# Fitting a minibinder to a NIPSNAP domain

The target is a NIPSNAP domain-containing protein from Bacteroidota, or possibly one domain of it. The site spans several helices and the neighboring strands, mixing aromatic and aliphatic side chains with charged ones.

Target sequence: MFIERNVFYLKFGASRAAIQLWKDYLSAAHEFDDQIQARLLTDLSGTGYVLVLELTYPTYAELEPSRCRLTQLPSWREFYQKFIPLCERSERTLYKTEVAY

The starting binder, a 92-residue helical miniprotein: GLSRAERRLYRMFLRTVEFLKREFADDPEMRELIDLAARLFSFPNDFFLYDFLTDLLRGSDSPEARRLLRENRAVFRDFQRDLARRLARRLQ

Structure prediction before any mutation:
Amino acid sequence: MFIERNVFYLKFGASRAAIQLWKDYLSAAHEFDDQIQARLLTDLSGTGYVLVLELTYPTYAELEPSRCRLTQLPSWREFYQKFIPLCERSERTLYKTEVAY
Amino acid sequence: GLSRAERRLYRMFLRTVEFLKREFADDPEMRELIDLAARLFSFPNDFFLYDFLTDLLRGSDSPEARRLLRENRAVFRDFQRDLARRLARRLQ
């Protein structure tokens, strides 16, 4: 099992708007395709203004198809267009799950 | 360091940004958005941003936009194959 972790470093004061945009989009995407496995996280402590989107893939062969599933809705462009101005930078890291309990 | 496939994807991203800046020259809000996207792409494997930019290409009637879209698809496909091979080797 693989986890794609997207870390978005948000502009000062942008967390509430960014969270709401992603919650609304992920809700719509999940209703369209319930195979999407996503977690949206915020920093509880630390520097502040960090938003994390984790996507889970059953195999590494699902890398391209699973990303297409998240971005397939007609509303993707309008959503991401609103999200981009809230960000200062982002990181993407792919993890292999070695064990889970 | 970036792999060869990653460098090709980054160069293709830059070409796409330059075209979109010209395509939206008369739209200040969209120009600002494209400039923000270029700044955010300091991490060249941001696939969500890449999908957003290629969606903008699909909205253009320009022959150059169609050519860029075909080239982006080819470069992105090669990058994904390279990534899949590297990940498969790590699993061995």

All structures and outcomes here are computed, so a prediction, not an experiment, decides how each variant ranks. Each variant is made from the best design so far, the incumbent, and compared with it. Replacements are always in the binder.

## Helices 3 and 4

L83E changes a helix 4 leucine that only grazes the target's Leu63. The variant is predicted to bind more tightly and becomes the incumbent. Glu83 forms a hydrogen bond to the target's Tyr60 and a salt bridge with its Arg92. An underused hydrophobic residue has apparently given way to one that suits its polar neighbors.

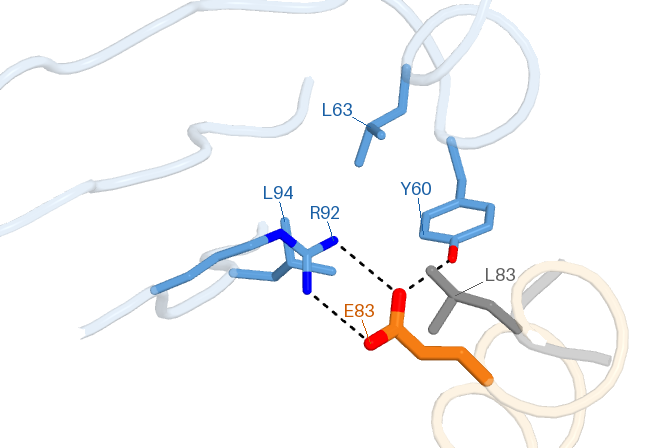
L83E beside the target's Tyr60, Leu63, Arg92 and Leu94, with the old side chain gray, the new one orange and target residues blue. The close-ups each come from a single predicted structure, whose polar contacts are dashed; the discussion ignores those that don't recur across predictions.

In L36T + F52R, the outgoing Leu36 rests against the target's Ile84 and Pro85, while Phe52 lies among its Arg77, Tyr80, Gln81 and Ile84. This variant ranks far worse, with no reliable binding pose. Both replacements remove hydrophobic surface near the target's Ile84, and one puts a positive charge by its Arg77. Either could be responsible.

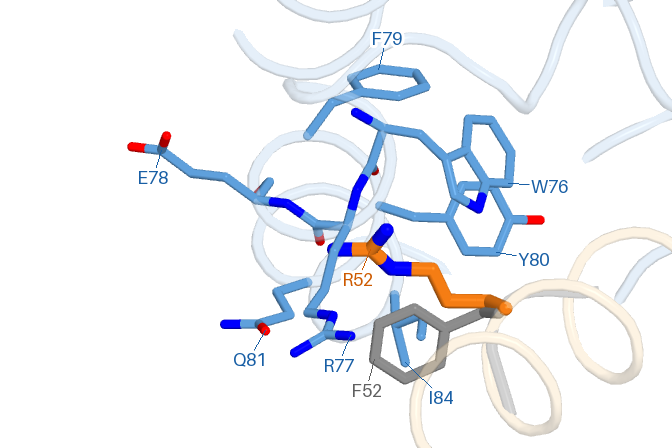
F52R, laid onto the earlier design's pose, near the target's Arg77, Tyr80, Gln81 and Ile84.

F52D + E83K replaces the same phenylalanine, along with the glutamate that bonds to the target's Tyr60 and Arg92. It falls far behind in the prediction, and its placement is uncertain. Aspartate probably cannot cover the surface the ring did, and lysine would face a like charge in the target's Arg92, though the two effects cannot be separated.

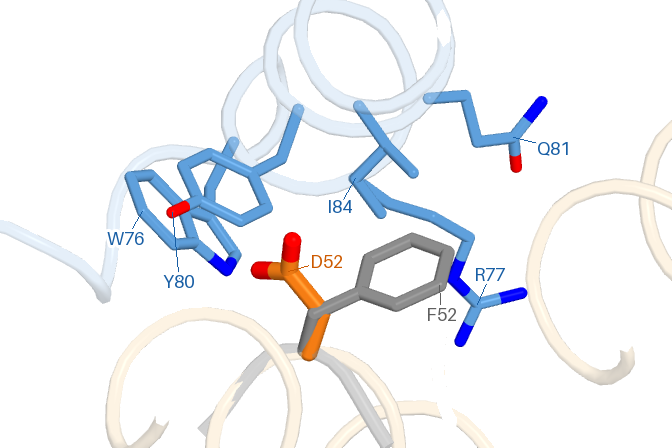
F52D, laid onto the earlier design's pose, with the target's Arg77, Tyr80, Gln81 and Ile84.

F47L + L87I alters Phe47, which leans on the target's Arg67 and Arg92, and Leu87, which touches its Tyr60. The pair is expected to help and is carried forward. Leu47 keeps both arginine contacts and adds a hydrogen bond from its backbone to Arg67, while Ile87 reaches the target's Phe2 as well as Tyr60. The binder's Asn45 also gains a backbone-to-backbone hydrogen bond with the target's Arg92. The chains may fit more closely, but neither replacement can claim the credit alone.

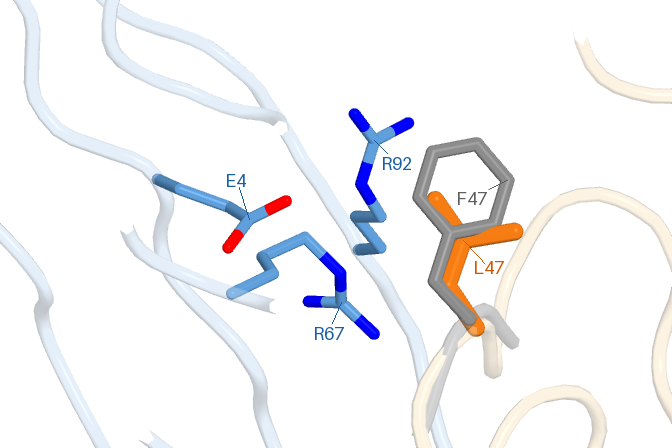
F47L with the target's Glu4, Arg67 and Arg92.

S42Y + F48S changes a loop serine that brushes the target's Ser90 and a phenylalanine enclosed by its Asn6, Leu53, Arg67, Leu70, Thr71, Trp76 and Tyr80. The variant is predicted to bind far more weakly, and no dependable pose emerges. Serine would leave that largely hydrophobic pocket unfilled, a likely cause, although the bulky new tyrosine may contribute.

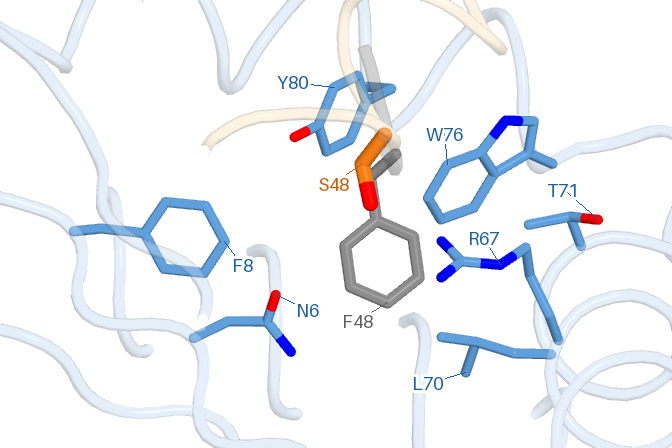
F48S with the target's Asn6, Phe8, Leu70, Thr71, Trp76 and Tyr80.

## The strands and the helical face

L40F + F76L swaps residue types at two places. Leu40 contacts the target's Ile84, Cys87 and Glu88, and Phe76 only skims its Glu64. The variant ranks about level, so the incumbent stays. Phe40 spreads across the target's Phe8 and Cys87 through Ser90, and Leu76 sits loosely by its Arg67. Meanwhile the binder's Leu36 leaves the target's Ile84 and the backbone bond from Leu47 disappears, so gains and losses may cancel.

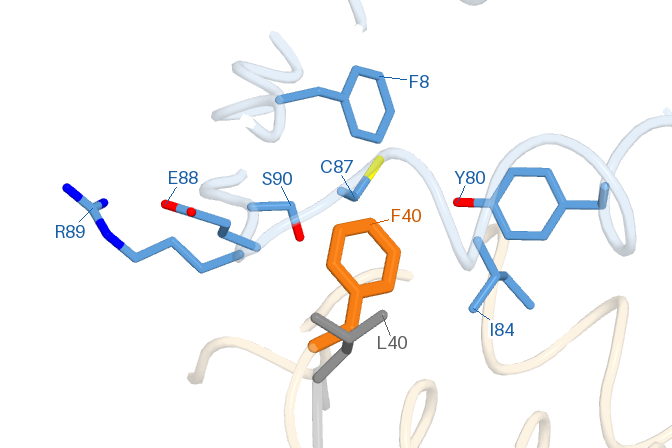
L40F with the target's Phe8, Ile84, Cys87, Glu88, Arg89 and Ser90.

F52W + L91E returns to the ring lying against the target's Arg77, Tyr80, Gln81 and Ile84, and changes a leucine touching its Phe2 and Lys96. This combination comes out ahead in the prediction and takes over as incumbent. Trp52 meets the same residues with a larger ring, and the binder's Glu91 forms a salt bridge with the target's Lys96. Broader coverage and charge pairing are both plausible contributors.

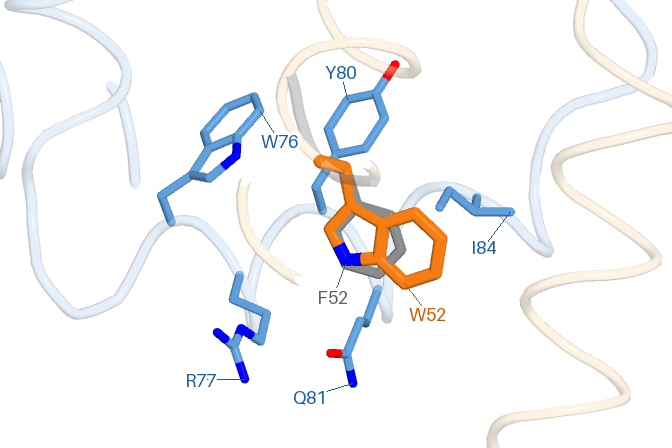
F52W among the target's Trp76, Arg77, Tyr80, Gln81 and Ile84.

F48R + E83P replaces the phenylalanine in the pocket by the target's Leu53, Leu70, Trp76 and Tyr80, plus the glutamate contacting its Tyr60, Arg92 and Leu94. It ranks far worse and cannot be placed with confidence. Burying a charge in that pocket should be costly, while proline removes a salt bridge and tends to break helices. Either might be enough.

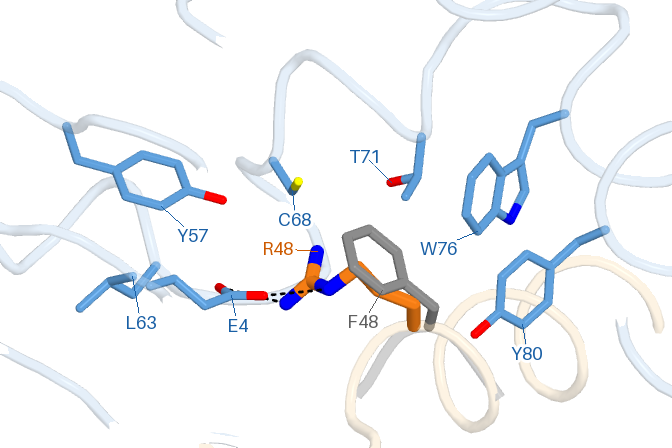
F48R with the target's Glu4, Tyr57, Leu63, Thr71, Trp76 and Tyr80.

N45M + F76K involves two light contacts, Asn45 with the target's Arg92 and Phe76 with its Glu64 and Arg67. The prediction is essentially unchanged, and neither replacement is kept. Met45 remains at the fringe. Lys76 forms a salt bridge with the target's Glu64 but also approaches its positive Arg67, so repulsion may offset the attraction.

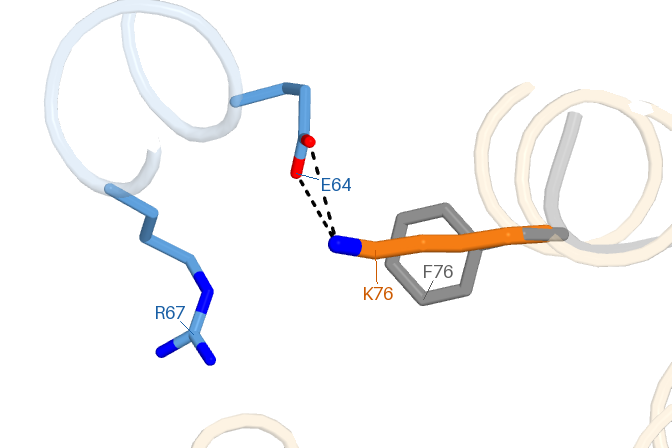
F76K beside the target's Glu64 and Arg67.

## The loop and the rim

F43G removes a loop side chain that has no steady contact with the target. The variant ranks better and becomes the incumbent. Gly43 makes no lasting contact either, but the binder's nearby Asn45 gains hydrogen bonds with the target's Ser90 and the backbone of its Arg92, while a few other contacts lapse. The effect seems indirect, perhaps because glycine lets the loop settle differently along the strand.

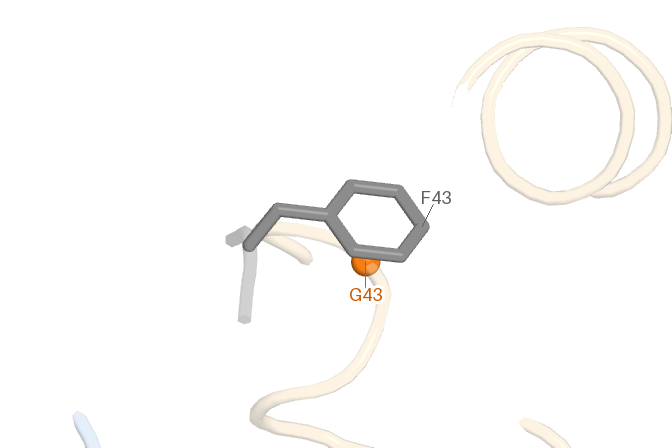
F43G, with the old binder laid onto the new pose and no target residue close enough to draw.

L33V + G59E shortens a leucine touching the target's Gln81, Ile84 and Pro85, and adds a side chain where glycine just reaches its Arg77. The result is predicted to bind more tightly, and both replacements are kept. Val33 retains the Gln81 and Ile84 contacts, Glu59 forms a salt bridge with Arg77, and the binder's Met30 now meets Gln81. The charge pair is an appealing explanation, but it is not tested alone.

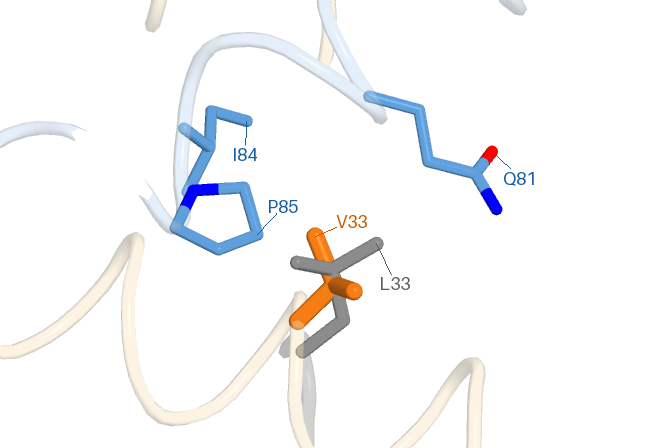
L33V with the target's Gln81, Ile84 and Pro85.

## Binder position 52 and its surroundings

In the incumbent, Trp52 lies against the target's Arg77, Tyr80, Gln81 and Ile84 and donates a hydrogen bond to the Arg77 backbone. W52Y + A84G replaces it together with an alanine that rests on the target's Tyr60. The variant comes out behind in the prediction. Tyr52 keeps the same neighbors but bonds to Gln81 instead, and Gly84 hardly reaches Tyr60. The lost backbone bond may matter, as may glycine's poor fit to a helix.

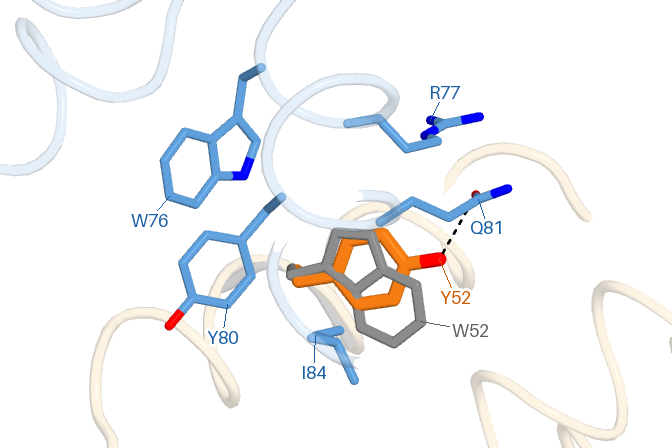
W52Y with the target's Trp76, Arg77, Tyr80, Gln81 and Ile84.

L40M + W52Y combines that ring change with replacement of the leucine against the target's Cys87 and Glu88. It is expected to hurt. Met40 holds only the Cys87 contact, and Tyr52 again trades the backbone bond for one to the target's Gln81. The shared tyrosine is a suspect, but methionine's part is unresolved.

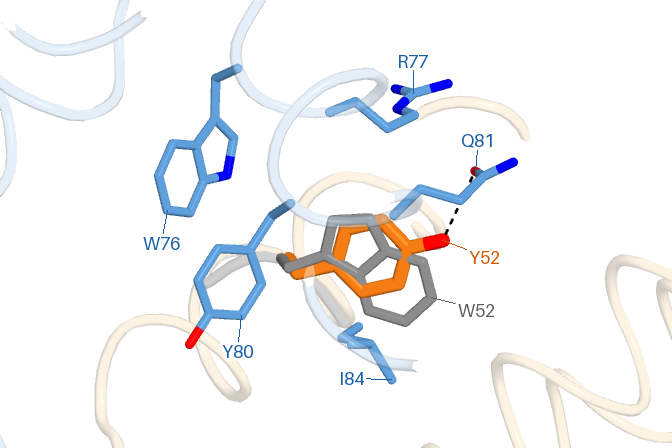
W52Y, in the variant also carrying L40M, near the target's Arg77, Tyr80, Gln81 and Ile84.

Back in the loop, N45D puts a charge on the asparagine that hydrogen bonds to the target's Ser90. It ranks worse. Asp45 bonds to Ser90 through its own backbone and also to the backbone of the target's Arg92, so the contacts offer no clear explanation. Its new closeness to the target's negative Glu91 could be a cost, as could the lost bond between the binder's Gln80 and the target's Glu64.

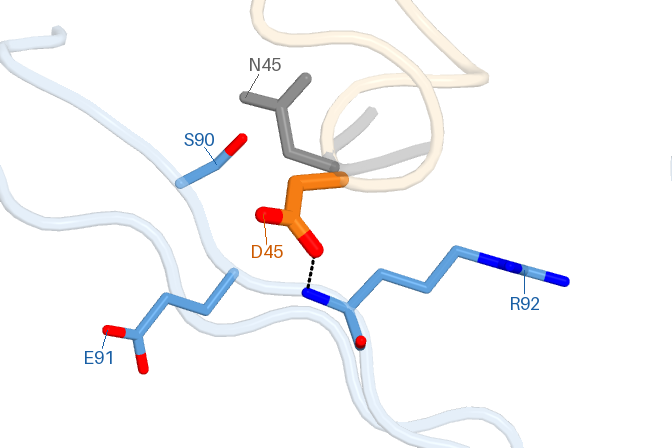
N45D beside the target's Ser90, Glu91 and Arg92.

V33T + W52Y changes the valine touching the target's Gln81 and Ile84, along with the tryptophan beside Arg77. Binding is predicted to be weaker. Thr33 keeps only the Ile84 contact, and Tyr52 makes the same bond exchange as before. A more polar residue at 33 may add to a cost from the ring.

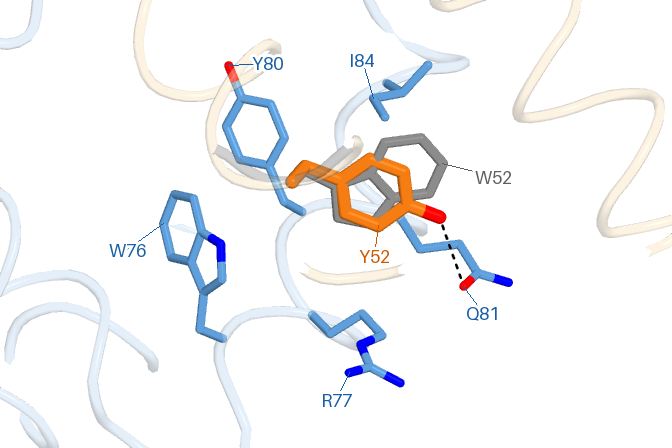
W52Y, in the variant also carrying V33T, with the target's Arg77, Tyr80, Gln81 and Ile84.

W52Y alone tests the tryptophan and its bond to the target's Arg77 backbone. It also ranks worse, leaving the incumbent in place. Tyr52 bonds to the target's Gln81, and the binder's Phe48 loses touch with the target's Leu55. Tryptophan's larger ring and well-placed NH probably suit this surface better. Since tyrosine is enough to lower the ranking, the three paired variants say little against their other replacements.

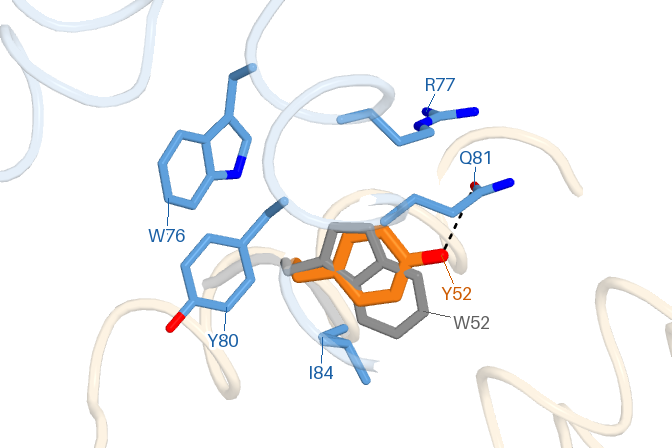
W52Y on its own among the target's Trp76, Arg77, Tyr80, Gln81 and Ile84.

## The stretch from the target's Tyr80 to Glu88

L49V trims a leucine that sits against the target's Tyr80 and Ile84. It makes little difference to the prediction and is not adopted. Val49 keeps both contacts, which suggests that a smaller hydrophobic side chain is adequate here.

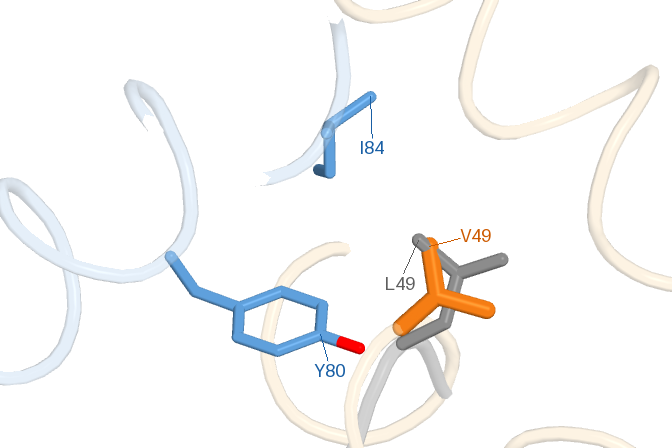
L49V with the target's Tyr80 and Ile84.

L40R + D46G replaces the leucine by the target's Cys87 and Glu88 and a loop aspartate that hydrogen bonds to its Tyr80. The variant is predicted to bind more weakly and is dropped. Arg40 bonds to the Cys87 backbone and touches Glu88 without forming a salt bridge, while Gly46 has no steady contact. Losing either the hydrophobic side chain or the Tyr80 bond could account for the result.

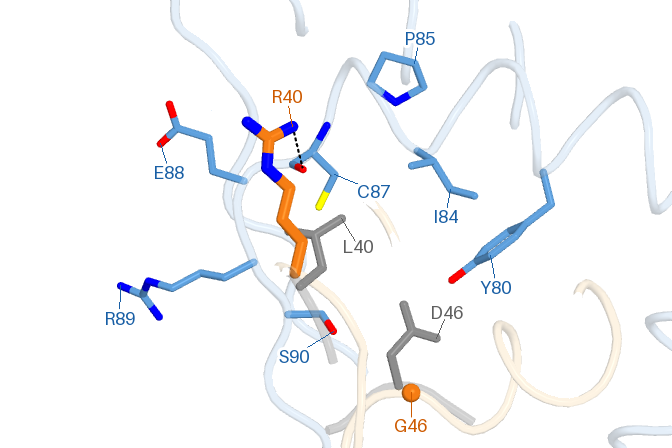
L40R + D46G with the target's Tyr80, Ile84, Cys87, Glu88 and Ser90.

## The whole interface

The best design carries L33V + F43G + F47L + F52W + G59E + L83E + L87I + L91E. It ranks far better than the start, and its interface is predicted with confidence.

Its sequence: GLSRAERRLYRMFLRTVEFLKREFADDPEMREVIDLAARLFSGPNDLFLYDWLTDLLRESDSPEARRLLRENRAVFRDFQRDEARRIARREQ

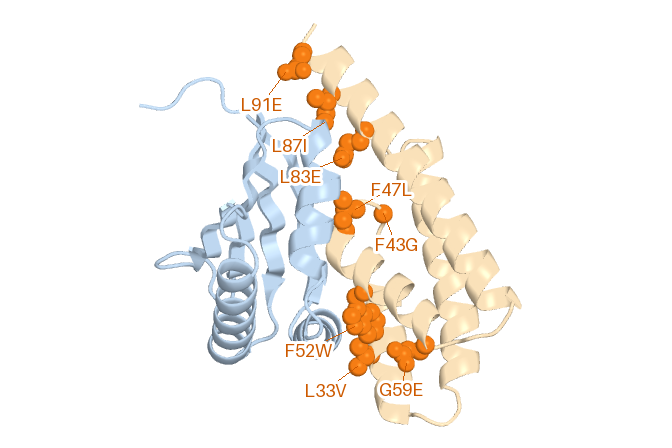
The final complex, with the target pale blue, the binder pale orange and side chains that differ from the start as orange spheres.

The predictions favor an aromatic center on binder helix 3. Phe48 fills the pocket formed by the target's Leu53, Leu70, Trp76 and Tyr80, and position 52 prefers tryptophan to tyrosine beside the target's Arg77. Aliphatic side chains at binder positions 33, 47, 49 and 87 surround that center, with leucine and valine about equal at 49. Position 40 accommodates leucine or, apparently, phenylalanine.

Around the rim, the favored design meets the target's positive charges with acids: the binder's Asp51 pairs with Arg67, Asp55 and Glu59 with Arg77, Glu83 with Arg92, and Glu91 with Lys96. Of these, only Glu83 is shown to improve the prediction on its own. In the binder's loop, glycine is favored over phenylalanine at 43, and asparagine over aspartate at 45.

The changes to avoid are small polar or charged residues at binder positions 48 and 52, and lysine or proline at 83. These appear only in paired replacements, but every variant containing one is predicted to bind far more weakly.